# Fitting a nanobody to a Limnohabitans monooxygenase

A site that mixes oily side chains with charges of both signs poses a double problem. A binder must cover the nonpolar surface while finding partners for the polar groups it shields from water. Here the target is an antibiotic biosynthesis monooxygenase from an unclassified Limnohabitans, possibly a single domain of it, and the site spans helices, strands and a loop.

Target sequence: MTQQAHLRPAIPVFVVLAEFVVKEGMLEVFLAHAFDDAQSSLAKEPGCLQFDVLRSSDHPNGVLFYEVYQSRQAFEEHLKTPHVDKFRAILSEHVQVERPVRTLQRLSPVPT

Starting nanobody (VHH) sequence: QVQLQESGGGLVQPGGSLRLSCAASGSISSLLLIGWYRQVPGKERELVATISDEGNTDFADSARGRFTISRGNAKNTVYLQMNNLKPEDTAVYYCWSVPQDGPYSGTWGQGTQVTVSS

Residues are numbered sequentially along each chain, not by an antibody scheme. All structures and changes in binding come from computation, not experiment. Each variant makes one swap in the current lead, the best design up to that point, and is compared with it.

## 1. Y104F

The binder's Tyr104, in CDR3, lies against the target's Ala18, Phe20, Phe65, Glu67, Val84 and Phe87. It hydrogen-bonds to the target's Glu67 and His78, and through the backbone to Glu98. Phenylalanine keeps the ring but drops the hydroxyl.

Computed binding goes down, and the starting design remains the lead. The variant cannot be placed reliably, so its contacts are unknown. The missing hydroxyl is the likely cause.

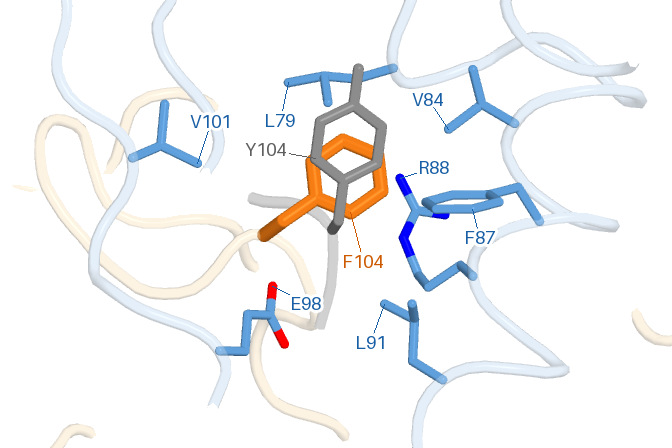
Y104F near the target's Val84, Phe87 and Glu98, with the old side chain gray, the new one orange and target residues blue. Each close-up shows one of several predicted models, with close polar atoms joined by dashes; the text goes by what most predictions agree on, which may be fewer bonds.

## 2. T50E

In CDR2, the binder's Thr50 touches the target's Lys80 and hydrogen-bonds to it. Glutamate is longer and negatively charged.

The variant comes out behind in the prediction and is dropped. No dependable binding arrangement emerges. Although glutamate can pair with lysine, it may be too long here, or be repelled by the target's Glu76 nearby.

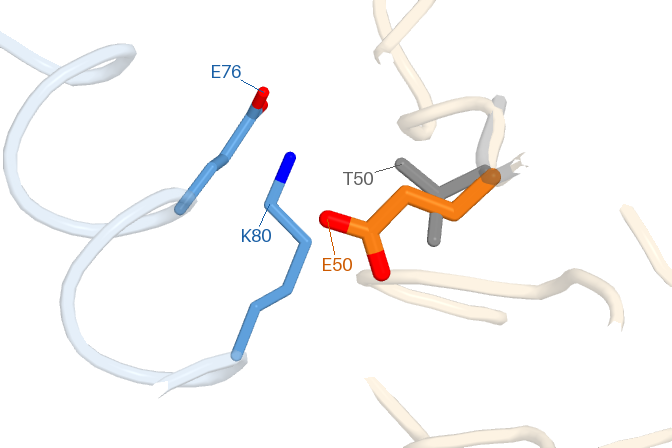
T50E, overlaid on the lead's pose, with the target's Glu76 and Lys80.

## 3. G106N

The binder's Gly106, in CDR3, only grazes the target's Arg88. Asparagine adds a small polar side chain.

Predicted affinity rises, and this variant becomes the current lead. Asn106 rests against that arginine, probably adding contact with an amide that is comfortable beside a charge.

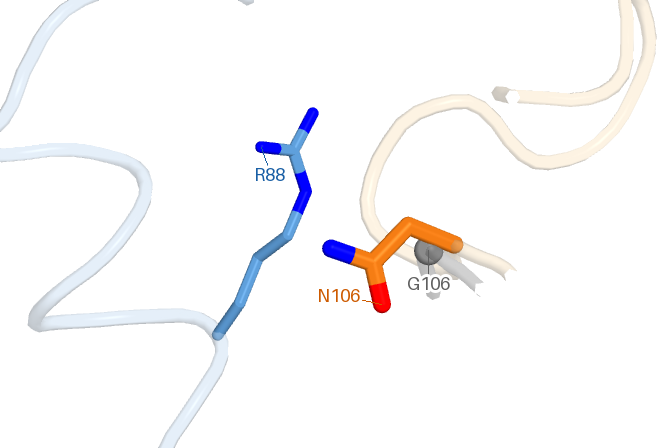
G106N beside the target's Arg88.

## 4. D101F

In the current lead, the binder's Asp101 in CDR3 makes a backbone-to-backbone hydrogen bond with the target's Val101. The swap replaces its acid with an aromatic ring.

Computed binding stays about level, so the aspartate is kept. Phe101 preserves the bond and touches the target's Pro100. The useful contact seems to belong to the main chain, which both residues supply.

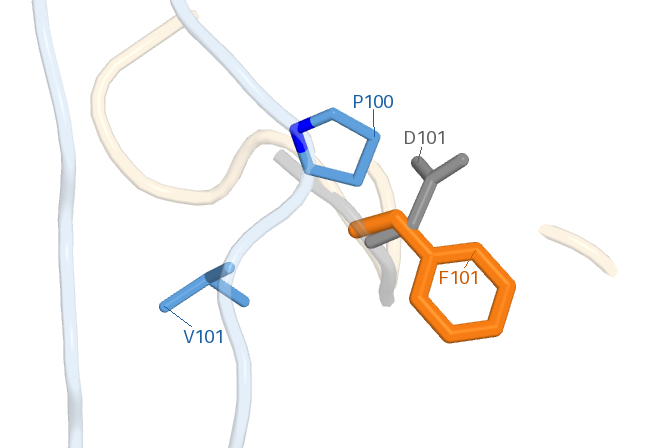
D101F with the target's Pro100 and Val101.

## 5. Y104F

This swap is now made in the lead carrying Asn106. The binder's Tyr104 still sits among the target's nonpolar residues and hydrogen-bonds to Glu67 and His78.

Predicted affinity falls, and tyrosine stays. This time the contacts can be read: Phe104 still meets the target's Ala18, Phe20, Val84 and Phe87, but loses Phe65 and the bonds to Glu67, His78 and Glu98. The pocket apparently needs a polar tip as well as a ring.

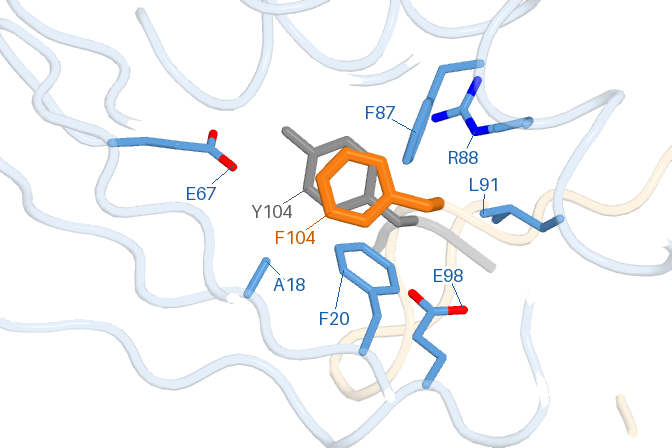
Y104F among the target's Ala18, Phe20, Glu67 and Phe87.

## 6. D101T

The binder's Asp101, joined to the target's Val101 through the backbone, becomes a small, neutral threonine.

The prediction hardly moves, and the lead stands. Like phenylalanine, Thr101 keeps the backbone bond and touches the target's Pro100. Similar results from acidic, aromatic and small polar residues suggest that this side chain matters little.

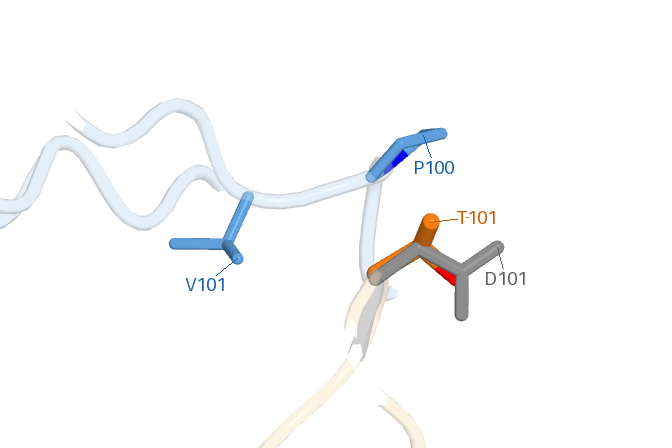
D101T with the target's Pro100 and Val101.

## 7. S105I

The binder's Ser105, in CDR3, hydrogen-bonds to the target's Glu98. Isoleucine offers a branched hydrocarbon in place of the hydroxyl.

The two designs come out roughly even in the prediction, and serine is retained. Ile105 leans on the glutamate without the hydrogen bond. Either the added contact offsets the loss, or the bond contributes little.

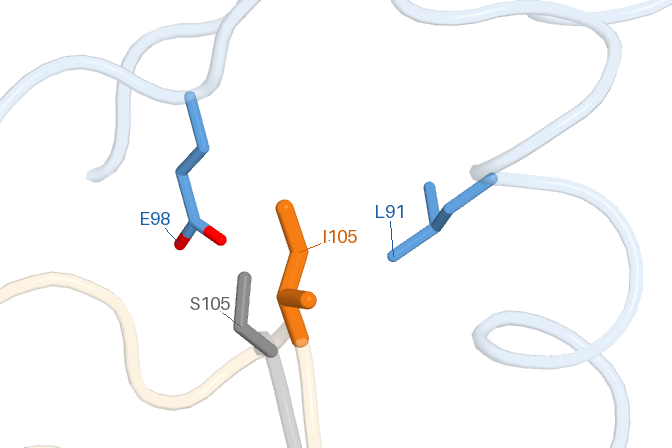
S105I near the target's Leu91 and Glu98.

## 8. L32D

In CDR1, the binder's Leu32 lies against the target's Phe75. Aspartate has a similar branched shape but carries a negative charge.

Computed binding goes down sharply, and the swap is rejected. The variant's position on the target is uncertain. A carboxylate is costly to strip of water, and a phenyl ring would probably give it little in return.

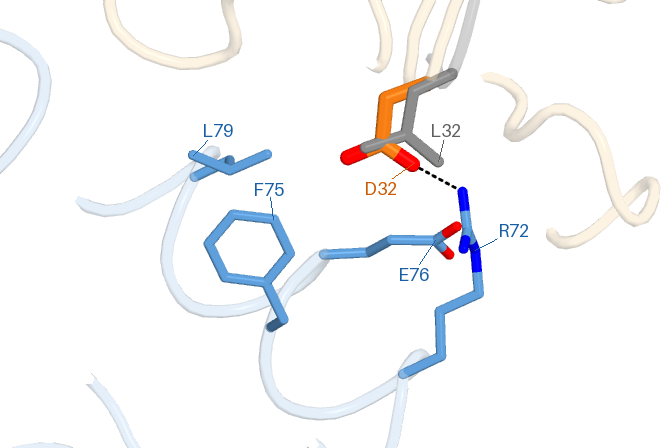
L32D near the target's Arg72, Phe75, Glu76 and Leu79.

## 9. Y104D

The binder's Tyr104 fills the pocket lined by the target's Phe20 and Phe87 and bonds to Glu67 and His78. Aspartate substitutes a short acid for the whole ring.

This variant comes out far behind in the prediction, leaving the lead unchanged. There is no trustworthy model of its contacts. Aspartate would presumably leave the pocket underfilled while bringing negative charge into a largely oily space that already holds a glutamate.

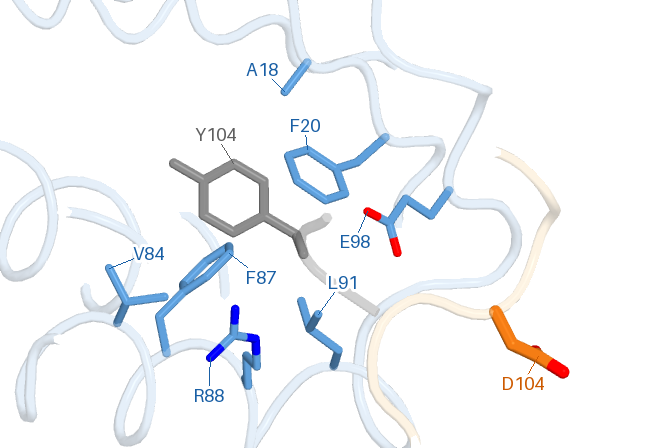
Y104D, overlaid on the lead's pose, with the target's Ala18, Phe20, Val84 and Phe87.

## 10. D58S

The binder's Asp58, in CDR2, forms a salt bridge with the target's Lys80 but also sits close to the target's Glu77. Serine removes the charge and offers a hydroxyl.

Computed binding goes up, and Ser58 joins Asn106 in the current lead. The serine hydrogen-bonds to the lysine, so that partner is kept without the repulsion from the glutamate. The salt bridge seems not to have been worth the unfavorable charge pairing that came with it.

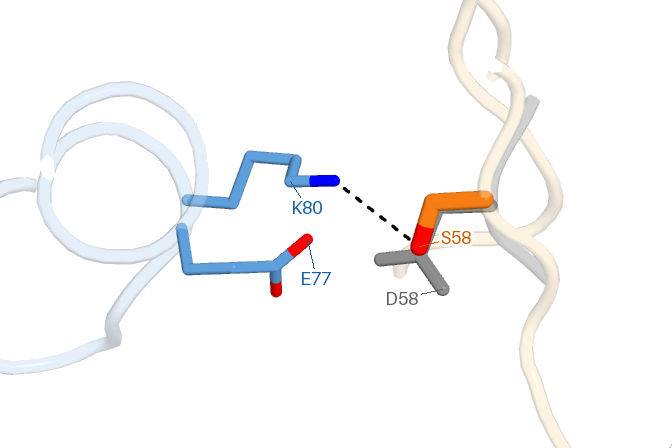
D58S with the target's Glu77 and Lys80.

## 11. N56R

Also in CDR2, the binder's Asn56 makes only faint contact with the target's Gln73 and Glu76. Arginine is longer and positively charged.

The variant comes out ahead in the prediction and takes over as the current lead. Arg56 lies along the target's Gln73 and forms a salt bridge with Glu76. Both reach and charge probably help, particularly as the binder's Asp53 already places a negative charge near that glutamate.

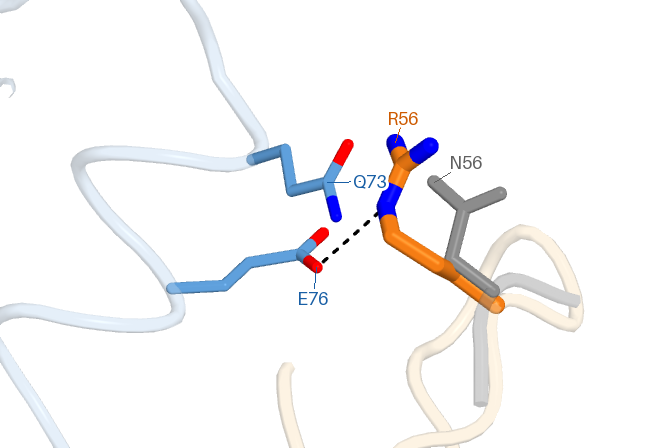
N56R with the target's Gln73 and Glu76.

## 12. N106Y

The binder's Asn106 rests on the target's Arg88. Tyrosine puts a large aromatic ring in its place.

Predicted affinity falls steeply, so asparagine stays. Tyr106 still touches the arginine, but the binder's Ser105 loses its backbone hydrogen bond to the target's Glu98. Rings often stack well on arginine, yet this one may be too bulky for the loop to sit as before.

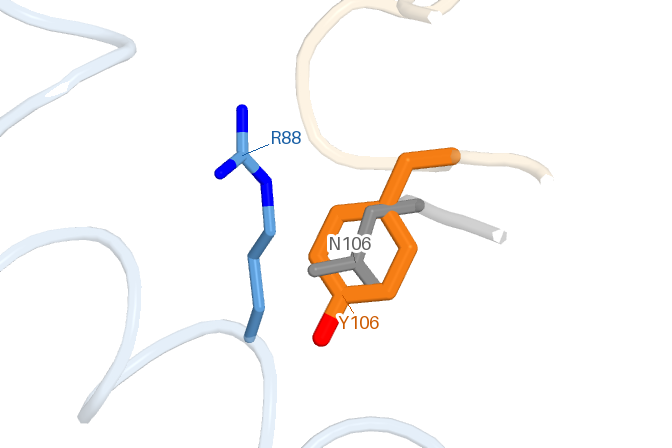
N106Y beside the target's Arg88.

## 13. S52L

The binder's Ser52, in CDR2, just brushes the target's Glu76. Leucine is larger and nonpolar.

Computed binding goes down, and the swap is set aside. Leu52 contacts the glutamate, and the binder's framework Tyr37 gains a hydrogen bond to the target's Asp85. However, the binder's Leu32 leaves the target's Phe75 and Leu79, and the binder's Leu33 leaves Glu76. The extra bulk seems to ease CDR1 away from the helix, costing more than it adds.

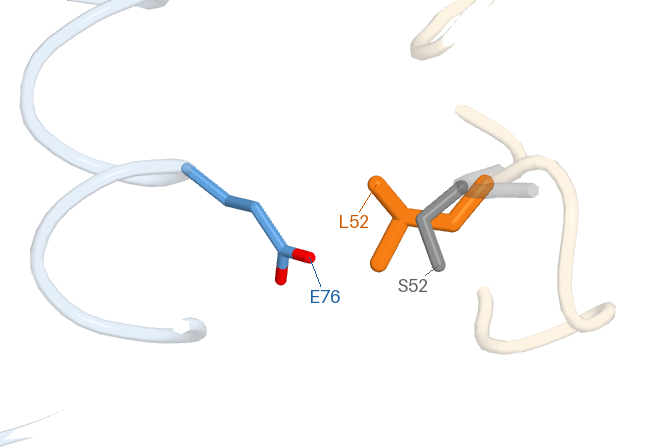
S52L beside the target's Glu76.

## 14. G102A

In CDR3, the binder's Gly102 has only marginal contact with the target's Glu98. Alanine adds a methyl group.

Predicted affinity rises, and Ala102 is carried forward in the current lead. The methyl settles against the glutamate, although the binder's Leu32 loses touch with the target's Leu79. The gain may come from filling a small gap, or from restricting a backbone that glycine left flexible.

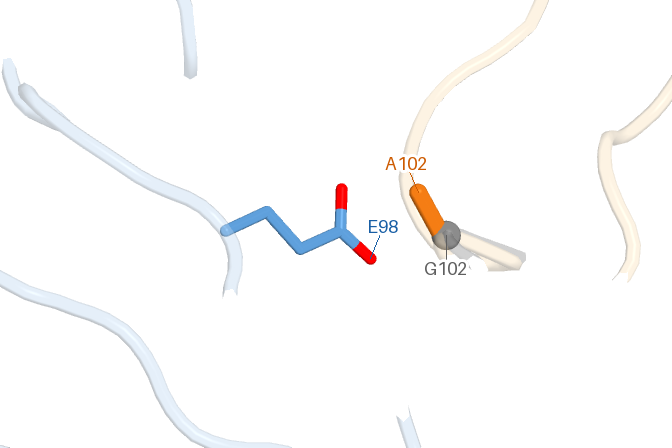
G102A beside the target's Glu98.

## 15. N106Y

With Ala102 now in the loop, the binder's Asn106, still against the target's Arg88, is again exchanged for tyrosine.

The variant comes out behind in the prediction and is not kept. Tyr106 touches the arginine, and this time nothing is lost elsewhere, so the contacts do not explain the decline. The bond lost in variant 12 is therefore unlikely to be the whole story, and the ring itself may fit poorly.

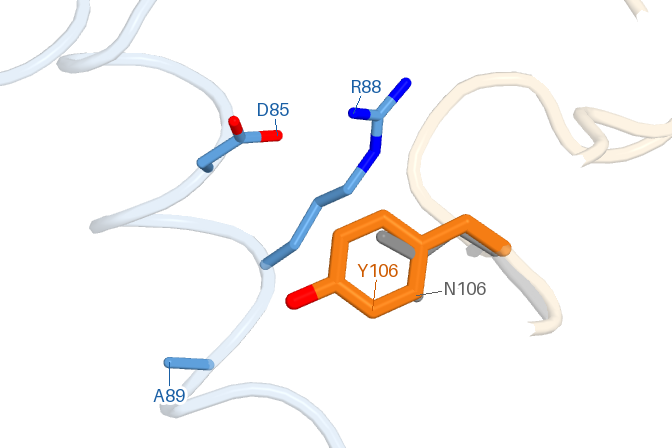
N106Y near the target's Asp85, Arg88 and Ala89.

## 16. T50W

The binder's Thr50 both touches and hydrogen-bonds to the target's Lys80. The swap introduces tryptophan, the largest side chain.

Computed binding goes down by a wide margin, and threonine remains. Trp50 contacts the target's Glu76 and Lys80, but the hydrogen bond disappears and the binder's Leu33 parts from the lysine. Together with T50E, this suggests a confined space suited to a short, neutral hydrogen-bonding residue.

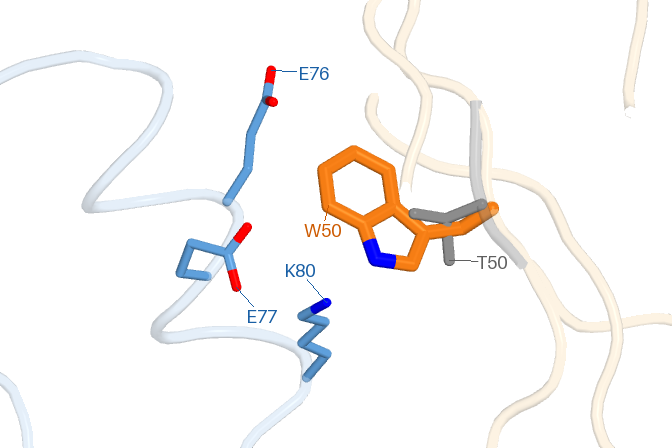
T50W with the target's Glu76, Glu77 and Lys80.

## 17. A102Y

The binder's Ala102 sits against the target's Glu98. Tyrosine extends its methyl into a phenol ring.

Predicted affinity is essentially unchanged, so the lead keeps alanine. Tyr102 spreads across the target's Glu98, Arg99 and Pro100, while the binder's Tyr104 and Ser105 lose their backbone hydrogen bonds to Glu98. The broader contact and the lost bonds may roughly cancel.

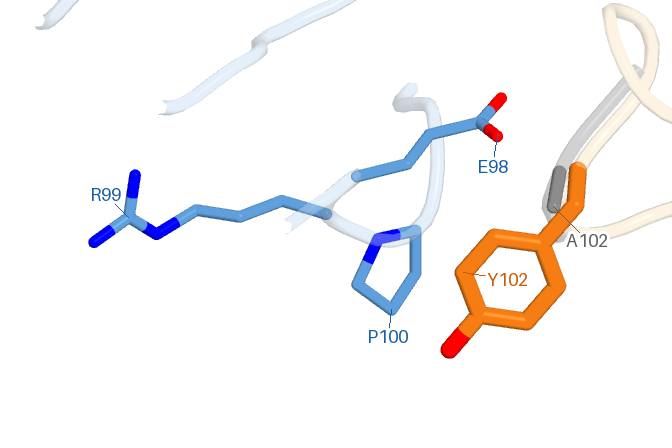
A102Y with the target's Glu98, Arg99 and Pro100.

## 18. Y104N

In the current lead, the binder's Tyr104 occupies its pocket, bonding to the target's Glu67 and His78 and, through the backbone, to Arg88 and Glu98. Asparagine is polar and neutral but much shorter.

Computed binding goes down, and tyrosine is retained. Asn104 touches only the target's Phe87. The binder's Ala102 loses contact with the target's Glu98, and Ser105 loses its backbone bond there, though the binder's Leu32 regains the target's Leu79. Polarity seems insufficient without a ring to fill the pocket and carry the polar group inward.

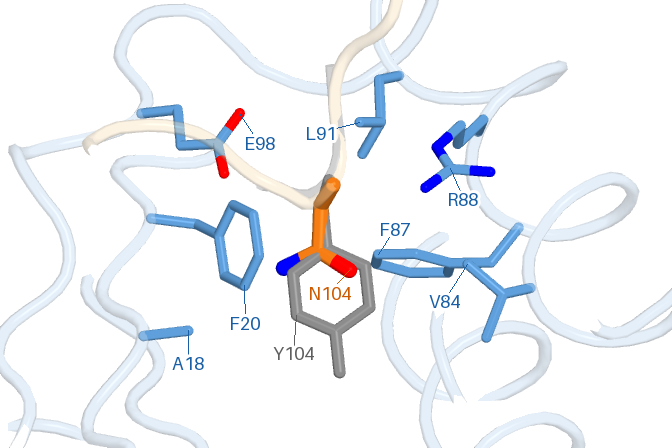
Y104N among the target's Ala18, Phe20, Val84 and Phe87.

## The resulting design

The best design overall is variant 14, which combines N56R, D58S, G102A and G106N. It comes out far ahead of the starting nanobody in the prediction, and its interface is modelled with confidence.

Final sequence: QVQLQESGGGLVQPGGSLRLSCAASGSISSLLLIGWYRQVPGKERELVATISDEGRTSFADSARGRFTISRGNAKNTVYLQMNNLKPEDTAVYYCWSVPQDAPYSNTWGQGTQVTVSS

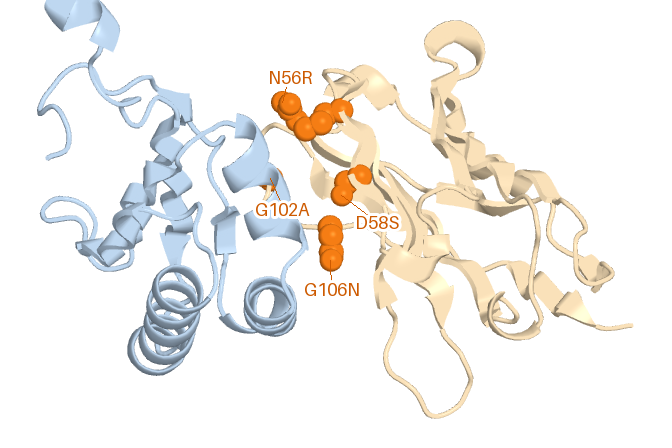
The whole final complex, with the target pale blue, the binder pale orange and the side chains that differ from the start as orange spheres.

## What this target wants from a binder

The predictions favor tyrosine at binder position 104, with its ring among the target's Ala18, Phe20, Phe65, Val84 and Phe87 and its hydroxyl able to reach Glu67 and His78. They also favor nonpolar leucine at 32 against the target's Phe75, and compact threonine at 50 beside Lys80. The binder's Leu33, Asp53, Glu54, Trp96 and Pro103 make modelled contacts too, but their importance is untested.

Along the target's charged helix, the preferred CDR2 residues are arginine at 56, pairing with Glu76, and neutral serine at 58, bonding to Lys80 without repelling Glu77. In CDR3, modest side chains are favored over glycine: alanine at 102 and asparagine at 106. Positions 101 and 105 tolerate the swaps tried, as does 102 with tyrosine, without predicted gain.

The predictions argue against acids at binder positions 32, 50, 58 and 104, against bulky residues at 50, 52 and 106, and against losing either the ring or the hydroxyl of Tyr104.